# Shaping a nanobody against YjbR

The target is the YjbR protein from Actinopolymorpha, or possibly one domain of it: MTAEAPPSDDRQREELIESARIALKSAGYRSHPRVGMAGKQYGIEIPYPSLPEISVVLRCDRWDGRWVFRQTGCRPVADADDLETLIAWVKELVEPPYGIQP

The starting binder is a nanobody (VHH): EVQLLESGGGLVQPGGSLRLSCAASGFTVSDYYMSWVRQAPGKGPEWVSGIGEGRDSTYYADSVKGRFTISRDNSKNTLYLQMNSLRAEDTAVYYCARQDEDALGIVRSYRGQGTLVTVSS

This is the structural model for those sequences.
Amino acid sequence: MTAEAPPSDDRQREELIESARIALKSAGYRSHPRVGMAGKQYGIEIPYPSLPEISVVLRCDRWDGRWVFRQTGCRPVADADDLETLIAWVKELVEPPYGIQP
Amino acid sequence: EVQLLESGGGLVQPGGSLRLSCAASGFTVSDYYMSWVRQAPGKGPEWVSGIGEGRDSTYYADSVKGRFTISRDNSKNTLYLQMNSLRAEDTAVYYCARQDEDALGIVRSYRGQGTLVTVSS
Repeated sequence: MTAEAPPSDDRQREELIESARIALKSAGYRSHPRVGMAGKQYGIEIPYPSLPEISVVLRCDRWDGRWVFRQTGCRPVADADDLETLIAWVKELVEPPYGIQP
Repeated sequence: EVQLLESGGGLVQPGGSLRLSCAASGFTVSDYYMSWVRQAPGKGPEWVSGIGEGRDSTYYADSVKGRFTISRDNSKNTLYLQMNSLRAEDTAVYYCARQDEDALGIVRSYRGQGTLVTVSS
């Protein structure tokens, strides 16, 4: 078996976004990729559950040589492989207090 | 003034097809990220599909991939959702949305009134 060449940045970003989407879904949050020019994914969109007209888009970008999730124009909210930190950030931003459950 | 008018919903049998239309006014559809969102009875909203500024920038929820196709006709300033192989779980009110993203990545969606799709035997 020969070693494979590393995936392109576009492929790596797509894989990281999919991993984040799966983790968010498991934690109870809807999300979907945000797709830009030429059909390339650039981030993940996370709708607010109680305010469906509002969502946040986190870009999946290179930052100081590592992959991160960040809002446009902002410092990173999480390393892209630190899914626990990402979920915690999303929970604090979009979810109401624990006393309000379906 | 931004306006979105969805149409084309109705009653259809499982396995059938419908084409939803979203006539837009007050803006040019090709200048914005546009999406379809649906809300089934008793459930929260579910993103269905999106189309970005470029022709090839489409994406679909796993539940509809391969069955639904988002498109637009720039000469008519209209967004479409072609829905094939419809299933009972596709029953929902379908909304067309224009999405405005600010400099911080906060998106506000402008939706129409919705069009009802009922898939029933």

The site centres on the target's strands. The binder's CDR3 runs alongside one of them, pairing backbone to backbone with target E53, S55 and V57. Binder Y33, Q99 and E101 gather around target R34, while CDR2 and the framework touch the surrounding surface. Numbering is sequential along each chain and follows no antibody scheme.

All structures and binding effects described here are inferred by computation, and none is measured. Each mutant carries one or two swaps in the binder and is compared with the running best, initially the starting design.

## Around target R34 and the neighbouring strands

Problem 1. Binder Y59 rests against target P33 and V35, and binder I106 against target V56. What happens with Y59F and I106W together?

Solution. Predicted binding is weaker, and the mutant has no reliable placement on the target. Tryptophan may be too bulky at 106, but the lost hydroxyl at 59 could also matter.

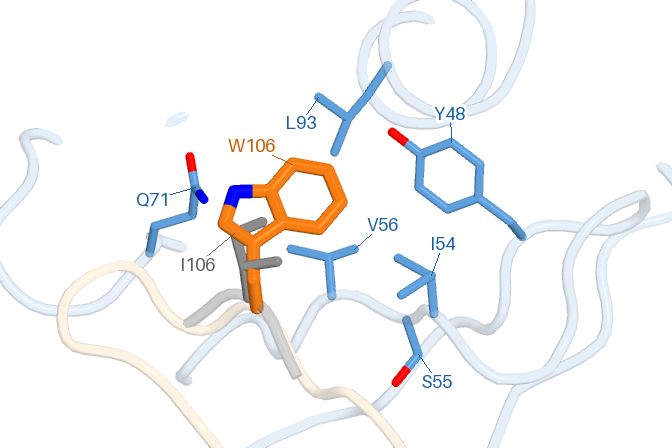
Binder I106W near target I54, V56 and Q71, with the old side chain gray, the new one orange and target residues blue. Dashes in these pictures mark polar contacts in a single prediction; a bond that most other predictions lack is treated as absent in the text.

Problem 2. Binder D56 grazes target A38 and G39, while binder Q99 hydrogen-bonds to target R34 and E45. How does D56G with Q99E fare?

Solution. It scores below the running best, and its binding geometry is uncertain. Glutamine's neutral amide both donates and accepts hydrogen bonds, which suits two oppositely charged partners. Glutamate might repel target E45, though the accompanying swap clouds that reading.

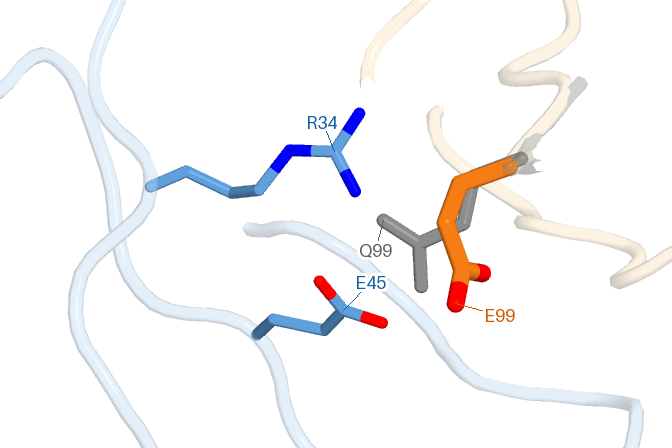
Binder Q99E beside target R34 and E45.

Problem 3. Binder Y33 lies against target R34, and binder A103 only brushes target T72 and G73. What follows from Y33W and A103L?

Solution. The result is a predicted loss, with no trustworthy contacts to inspect. Both side chains grow, so crowding at either position is plausible.

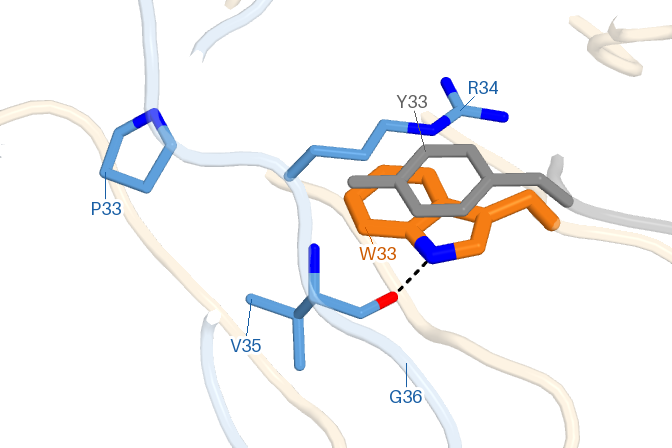
Binder Y33W with target P33, R34, V35 and G36.

Problem 4. Binder Q99 links target R34 and E45. What does Q99K do alone?

Solution. Predicted binding is much weaker, and no dependable pose emerges. Lysine could pair with target E45, but it cannot accept a hydrogen bond from target R34 and would bring a like charge near it. That mismatch probably outweighs the attraction.

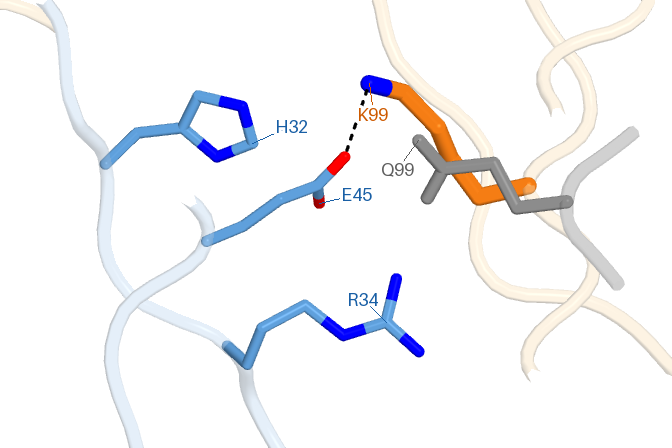
Binder Q99K among target H32, R34 and E45.

Problem 5. Binder G105 shares a backbone hydrogen bond with target V57. What is the effect of G105Y?

Solution. The swap is predicted to weaken binding greatly, leaving the complex poorly defined. Glycine fits tight spaces and adopts backbone angles that other residues resist, and the strand pairing may need either property.

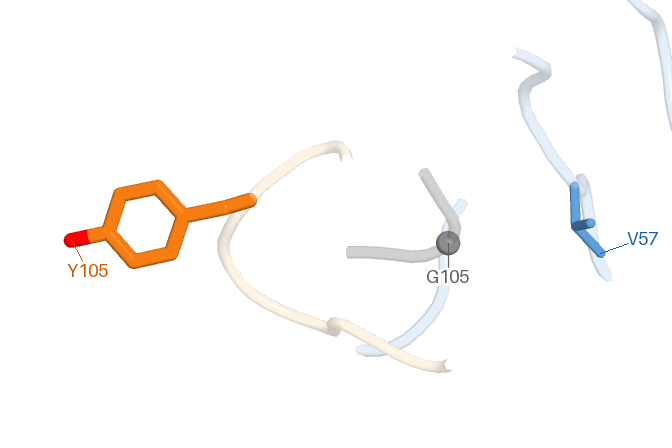
Binder G105Y near target V57, with the mutant laid onto the earlier design's pose.

Problem 6. Binder Y59 contacts target P33 and V35, and binder A103 skims target T72 and G73. Where does Y59F with A103V land?

Solution. It scores far below the running best and cannot be placed with confidence. Branched valine might constrain CDR3, or the tyrosine hydroxyl might be useful, but this pair cannot separate the two.

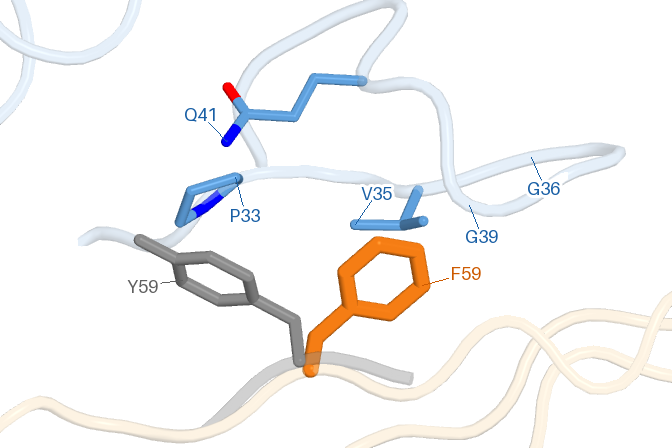
Binder Y59F near target P33, V35 and Q41, superimposed on the earlier design's pose.

Problem 7. Binder D56 lightly touches target A38 and G39, and binder Q99 bonds to target R34 and E45. What about D56G with Q99H?

Solution. A large predicted loss follows, without a credible pose. Histidine can donate and accept hydrogen bonds, but its rigid ring may not reach both partners as glutamine does. The added glycine may also loosen CDR2.

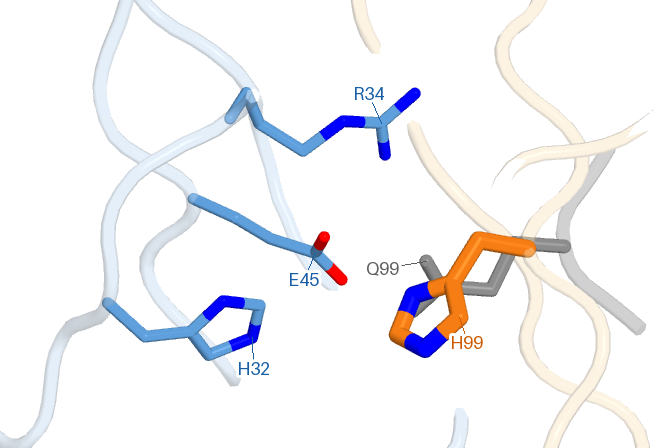
Binder Q99H alongside target H32, R34 and E45.

Problem 8. From those same contacts at binder D56 and Q99, how does D56G with Q99R compare?

Solution. Predicted binding is again much weaker, and the arrangement is unresolved. A long, positive side chain beside target R34 is a likely liability, as with lysine, although D56G may contribute.

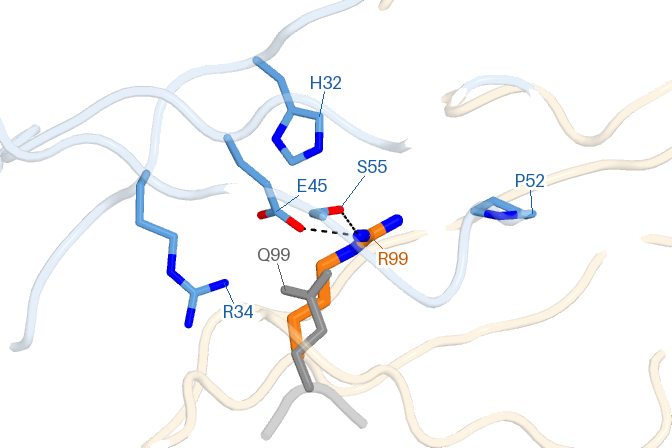
Binder Q99R with target H32, R34, E45, P52 and S55.

## Along the CDR3 strand

Problem 9. Binder R108 leans on target I54. What does R108L do?

Solution. The mutant scores far below the running best, with no reliable bound structure. Leucine looks like a natural partner for isoleucine, so the original contact does not explain this result.

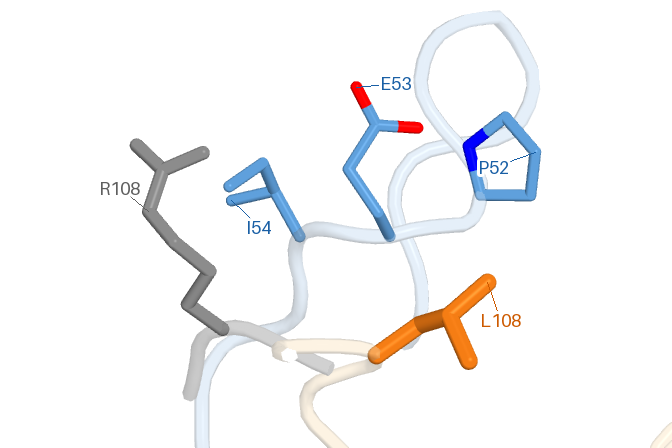
Binder R108L near target P52, E53 and I54, overlaid on the earlier design's pose.

Problem 10. Binder L104 hydrogen-bonds through its backbone to target Q71, and binder V107 pairs with the backbone of target S55. What comes of L104Y with V107I?

Solution. Predicted binding is stronger, and both swaps enter the running best. The two backbone bonds persist, binder I107 now reaches target E45 and V57, and binder Y33 gains a hydrogen bond to the backbone of target V35. Extra packing over an intact strand pairing may help, but neither swap can claim the gain alone.

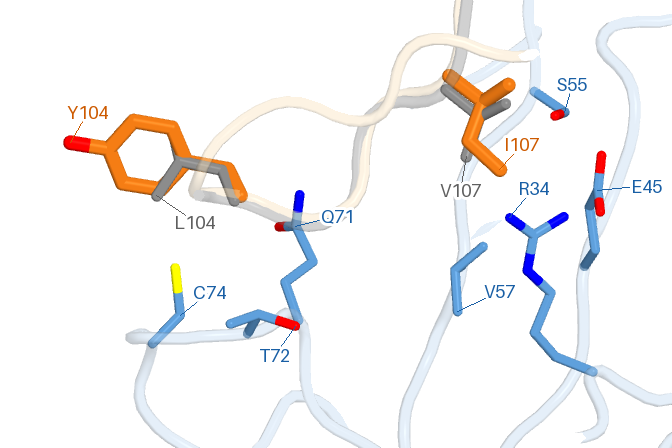
Binder V107I and L104Y with target E45, S55, V57 and Q71.

## The charged patch at target R34 and E45

Problem 11. Binder Y33 now sits against target R34 and bonds to the backbone of target V35. How does Y33H fare?

Solution. The modelled interface improves greatly, and this mutant becomes the running best. Binder H33 gives up the bond to target V35 but stays against target R34 and adds a hydrogen bond to it. A compact polar ring probably fits beside that arginine better than a larger one.

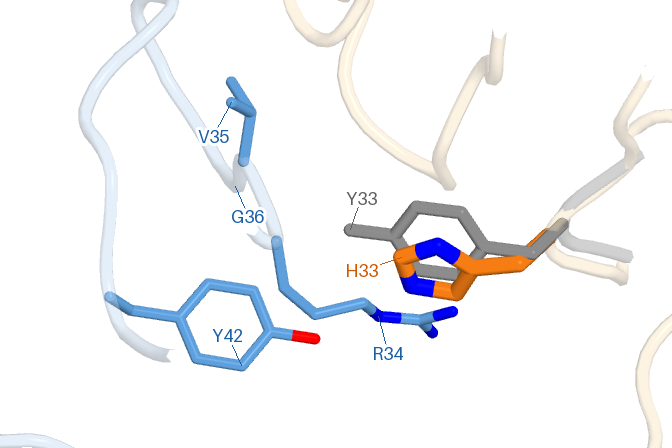
Binder Y33H beside target R34, V35, G36 and Y42.

Problem 12. Binder Q99 bonds to target R34 and E45, while binder I107 touches target E45 and V57 and pairs with target S55. What do Q99K and I107V do together?

Solution. They are predicted to weaken binding sharply. Binder K99 forms a salt bridge with target E45 but has no bond to target R34. Binder V107 keeps only its backbone bond, and binder E101 gains a hydrogen bond to target T72. Given its earlier result alone, Q99K is the likelier cause: one salt bridge seems a poor substitute for satisfying both charged partners.

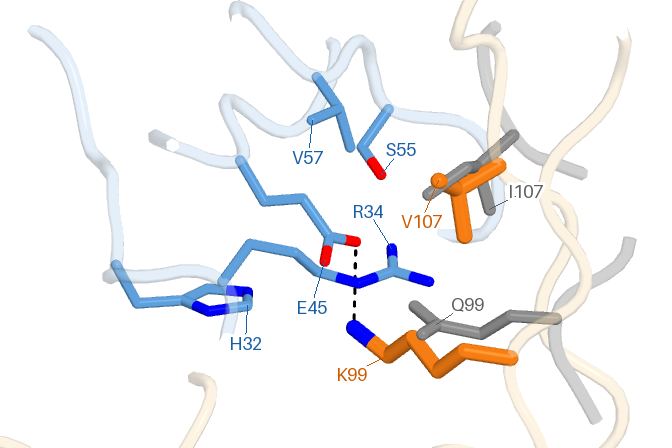
Binder I107V and Q99K among target R34, E45, S55 and V57.

Problem 13. With binder Q99 linking target R34 and E45, and binder R108 against target I54, what results from Q99K and R108F?

Solution. The predicted loss is large, and the pose is uncertain. Lysine at 99 could account for it, so little can be concluded about phenylalanine at 108.

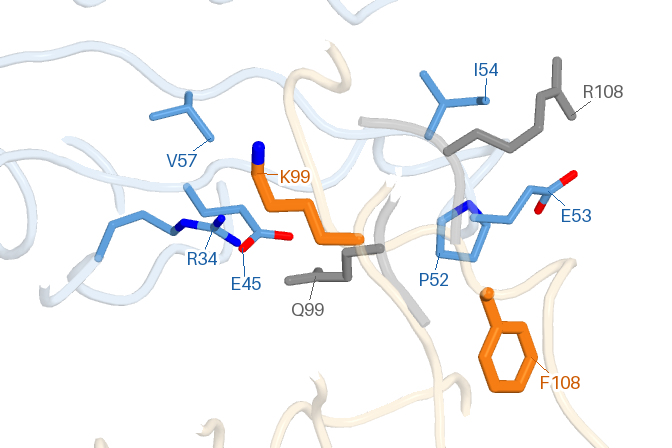
Binder R108F and Q99K near target R34, E45 and I54, laid onto the earlier design's pose.

Problem 14. Binder D56 now rests on target A38 and shares a backbone bond with target G39, while binder Q99 still holds target R34 and E45. How does D56Y with Q99I compare?

Solution. It scores far below the running best and lacks a convincing placement. Isoleucine's side chain cannot hydrogen-bond to either charged partner, which is a probable cost. Tyrosine might also disturb the contacts at 56.

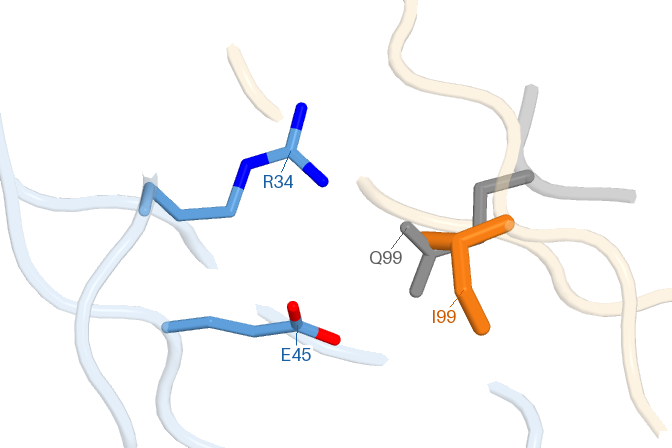
Binder Q99I next to target R34 and E45.

## CDR2 and CDR3 across the site

Problem 15. Neither G52 nor R55 of the binder makes a consistent contact with the target. What happens with G52P and R55S?

Solution. The pair brings a predicted gain and joins the running best. Binder P52 settles against target V35 and G36, while binder S55 touches target M37 and hydrogen-bonds to its backbone. Binder E53 also meets target M37, and binder E101 bonds to target Y42, though binder Y59 loses target P33. The broader CDR2 contact probably helps, with each swap's share unknown.

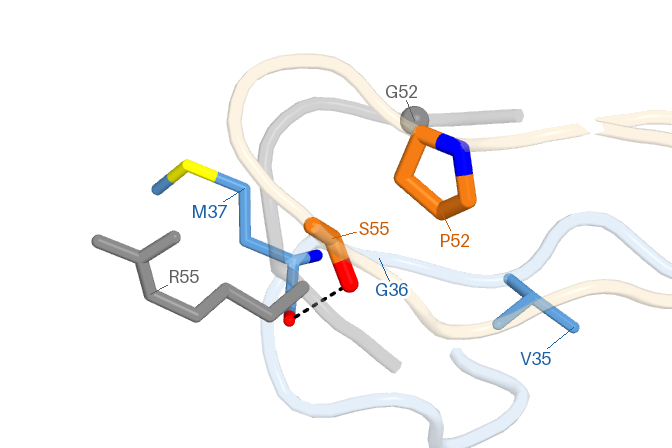
Binder G52P and R55S with target V35, G36 and M37.

Problem 16. Binder E53 touches target M37. Binder S109 lies against target E53 and pairs with its backbone. What is the effect of E53Y with S109V?

Solution. The modelled interface deteriorates markedly. Both positions keep their contacts, and binder I107 adds packing against target S55, but binder E101 loses its bond to target Y42. These modest changes do not readily explain so large a loss.

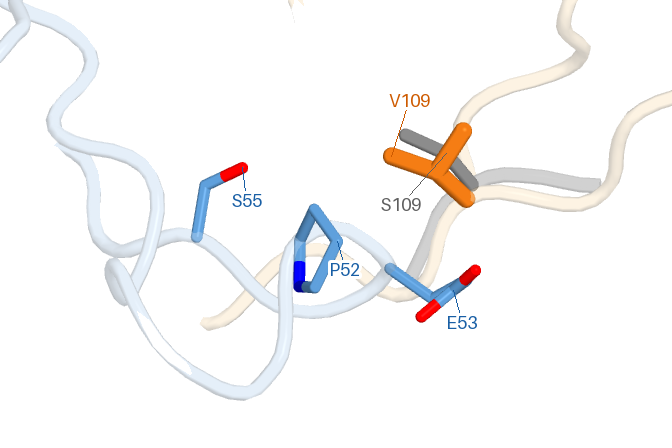
Binder S109V near target P52, E53 and S55.

Problem 17. Binder Y59 now lies against target R34 and V35, and the backbone of binder Y104 bonds to target Q71. How do Y59F and Y104M fare?

Solution. Predicted binding is weaker. Binder F59 keeps target V35 but trades target R34 for P33, while binder M104 retains its backbone bond and adds contact with target C74. Every mutant containing Y59F scores below its parent, which hints that the hydroxyl matters, but that swap is never isolated.

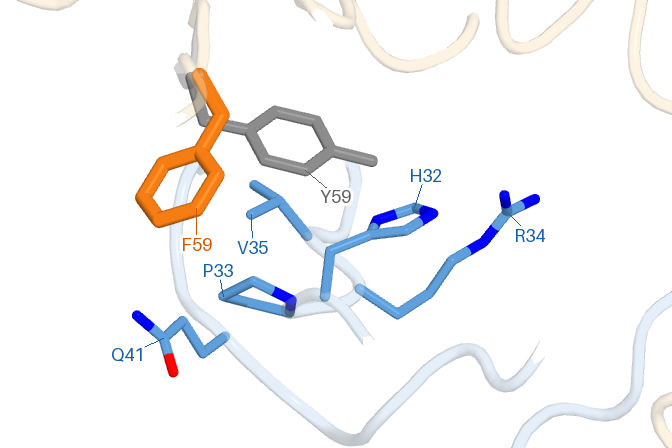
Binder Y59F among target P33, R34, V35 and Q41.

Problem 18. Binder I107 contacts target E45 and V57 and pairs with the backbone of target S55. What does I107V do alone?

Solution. Predicted binding is essentially unchanged, and the running best keeps I107. Valine preserves the backbone bond but gives up the side-chain packing. Binder D62 gains a salt bridge with target R21, while binder H33 loses its hydrogen bond to target R34. These changes may offset one another, or the extra packing may simply count for little.

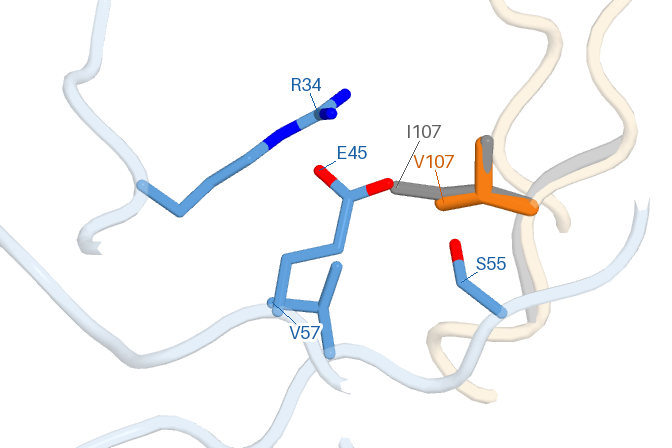
Binder I107V with target R34, E45, S55 and V57.

Problem 19. Binder I107 has those same contacts, and binder S109 touches target E53 and pairs with its backbone. What follows from I107Q with S109R?

Solution. The mutant scores below the running best, although both backbone pairings survive. Binder Q107 bonds to target R34 and touches target S55 and V57. Binder R109 adds a salt bridge with target E45 and hydrogen bonds to target H32 and the backbone of target P52, and binder D62 pairs with target R21.

However, binder Q99 and E101 both lose their bonds to target R34, and E101 also loses target Y42. The new polar side chains may compete with an existing network that serves better.

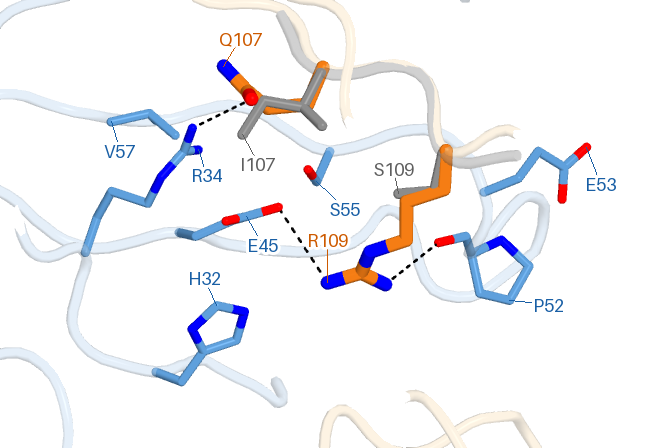
Binder I107Q and S109R among target H32, R34, E45, P52, E53 and S55.

## The whole interface

The best design overall comes from Problem 15 and carries Y33H, G52P, R55S, L104Y and V107I. Its predicted binding is much stronger than that of the starting design, and its interface is modelled with confidence.

Its sequence is: EVQLLESGGGLVQPGGSLRLSCAASGFTVSDYHMSWVRQAPGKGPEWVSGIPEGSDSTYYADSVKGRFTISRDNSKNTLYLQMNSLRAEDTAVYYCARQDEDAYGIIRSYRGQGTLVTVSS

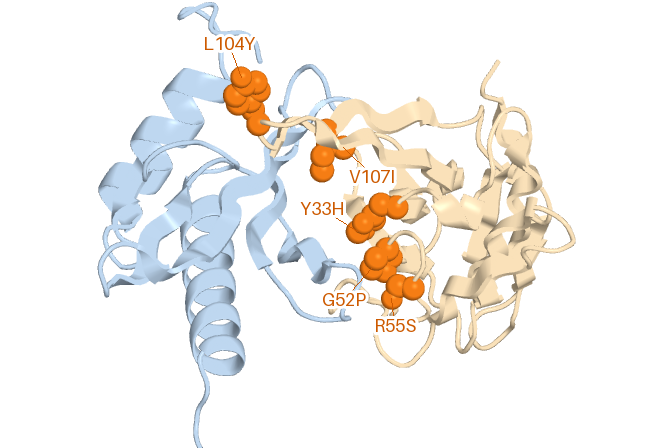
The final complex, with the target pale blue, the binder pale orange and side chains that differ from the start as orange spheres.

The predictions favor a polar network around target R34. The binder supplies a compact histidine at 33, a neutral glutamine at 99 that also bonds to target E45, and a glutamate at 101 that also reaches target Y42. Y33H is the only gain traced to a single swap, and every mutant replacing Q99 scores below its parent.

They also favor an intact CDR3 strand, with binder positions 105, 107 and 109 pairing with the backbones of target V57, S55 and E53. Glycine is preferred to tyrosine at 105 and arginine to leucine at 108, while isoleucine and valine serve about equally at 107. Support for binder Y104, I106 and S109 comes only from paired swaps. The same caution applies in CDR2, where binder P52 and S55 together cover target V35 to M37, with binder E53 and Y59 retained.

The changes to avoid, on these predictions, are a positive charge at binder position 99, bulk at 105, and new polar contacts that come at the expense of the network around target R34.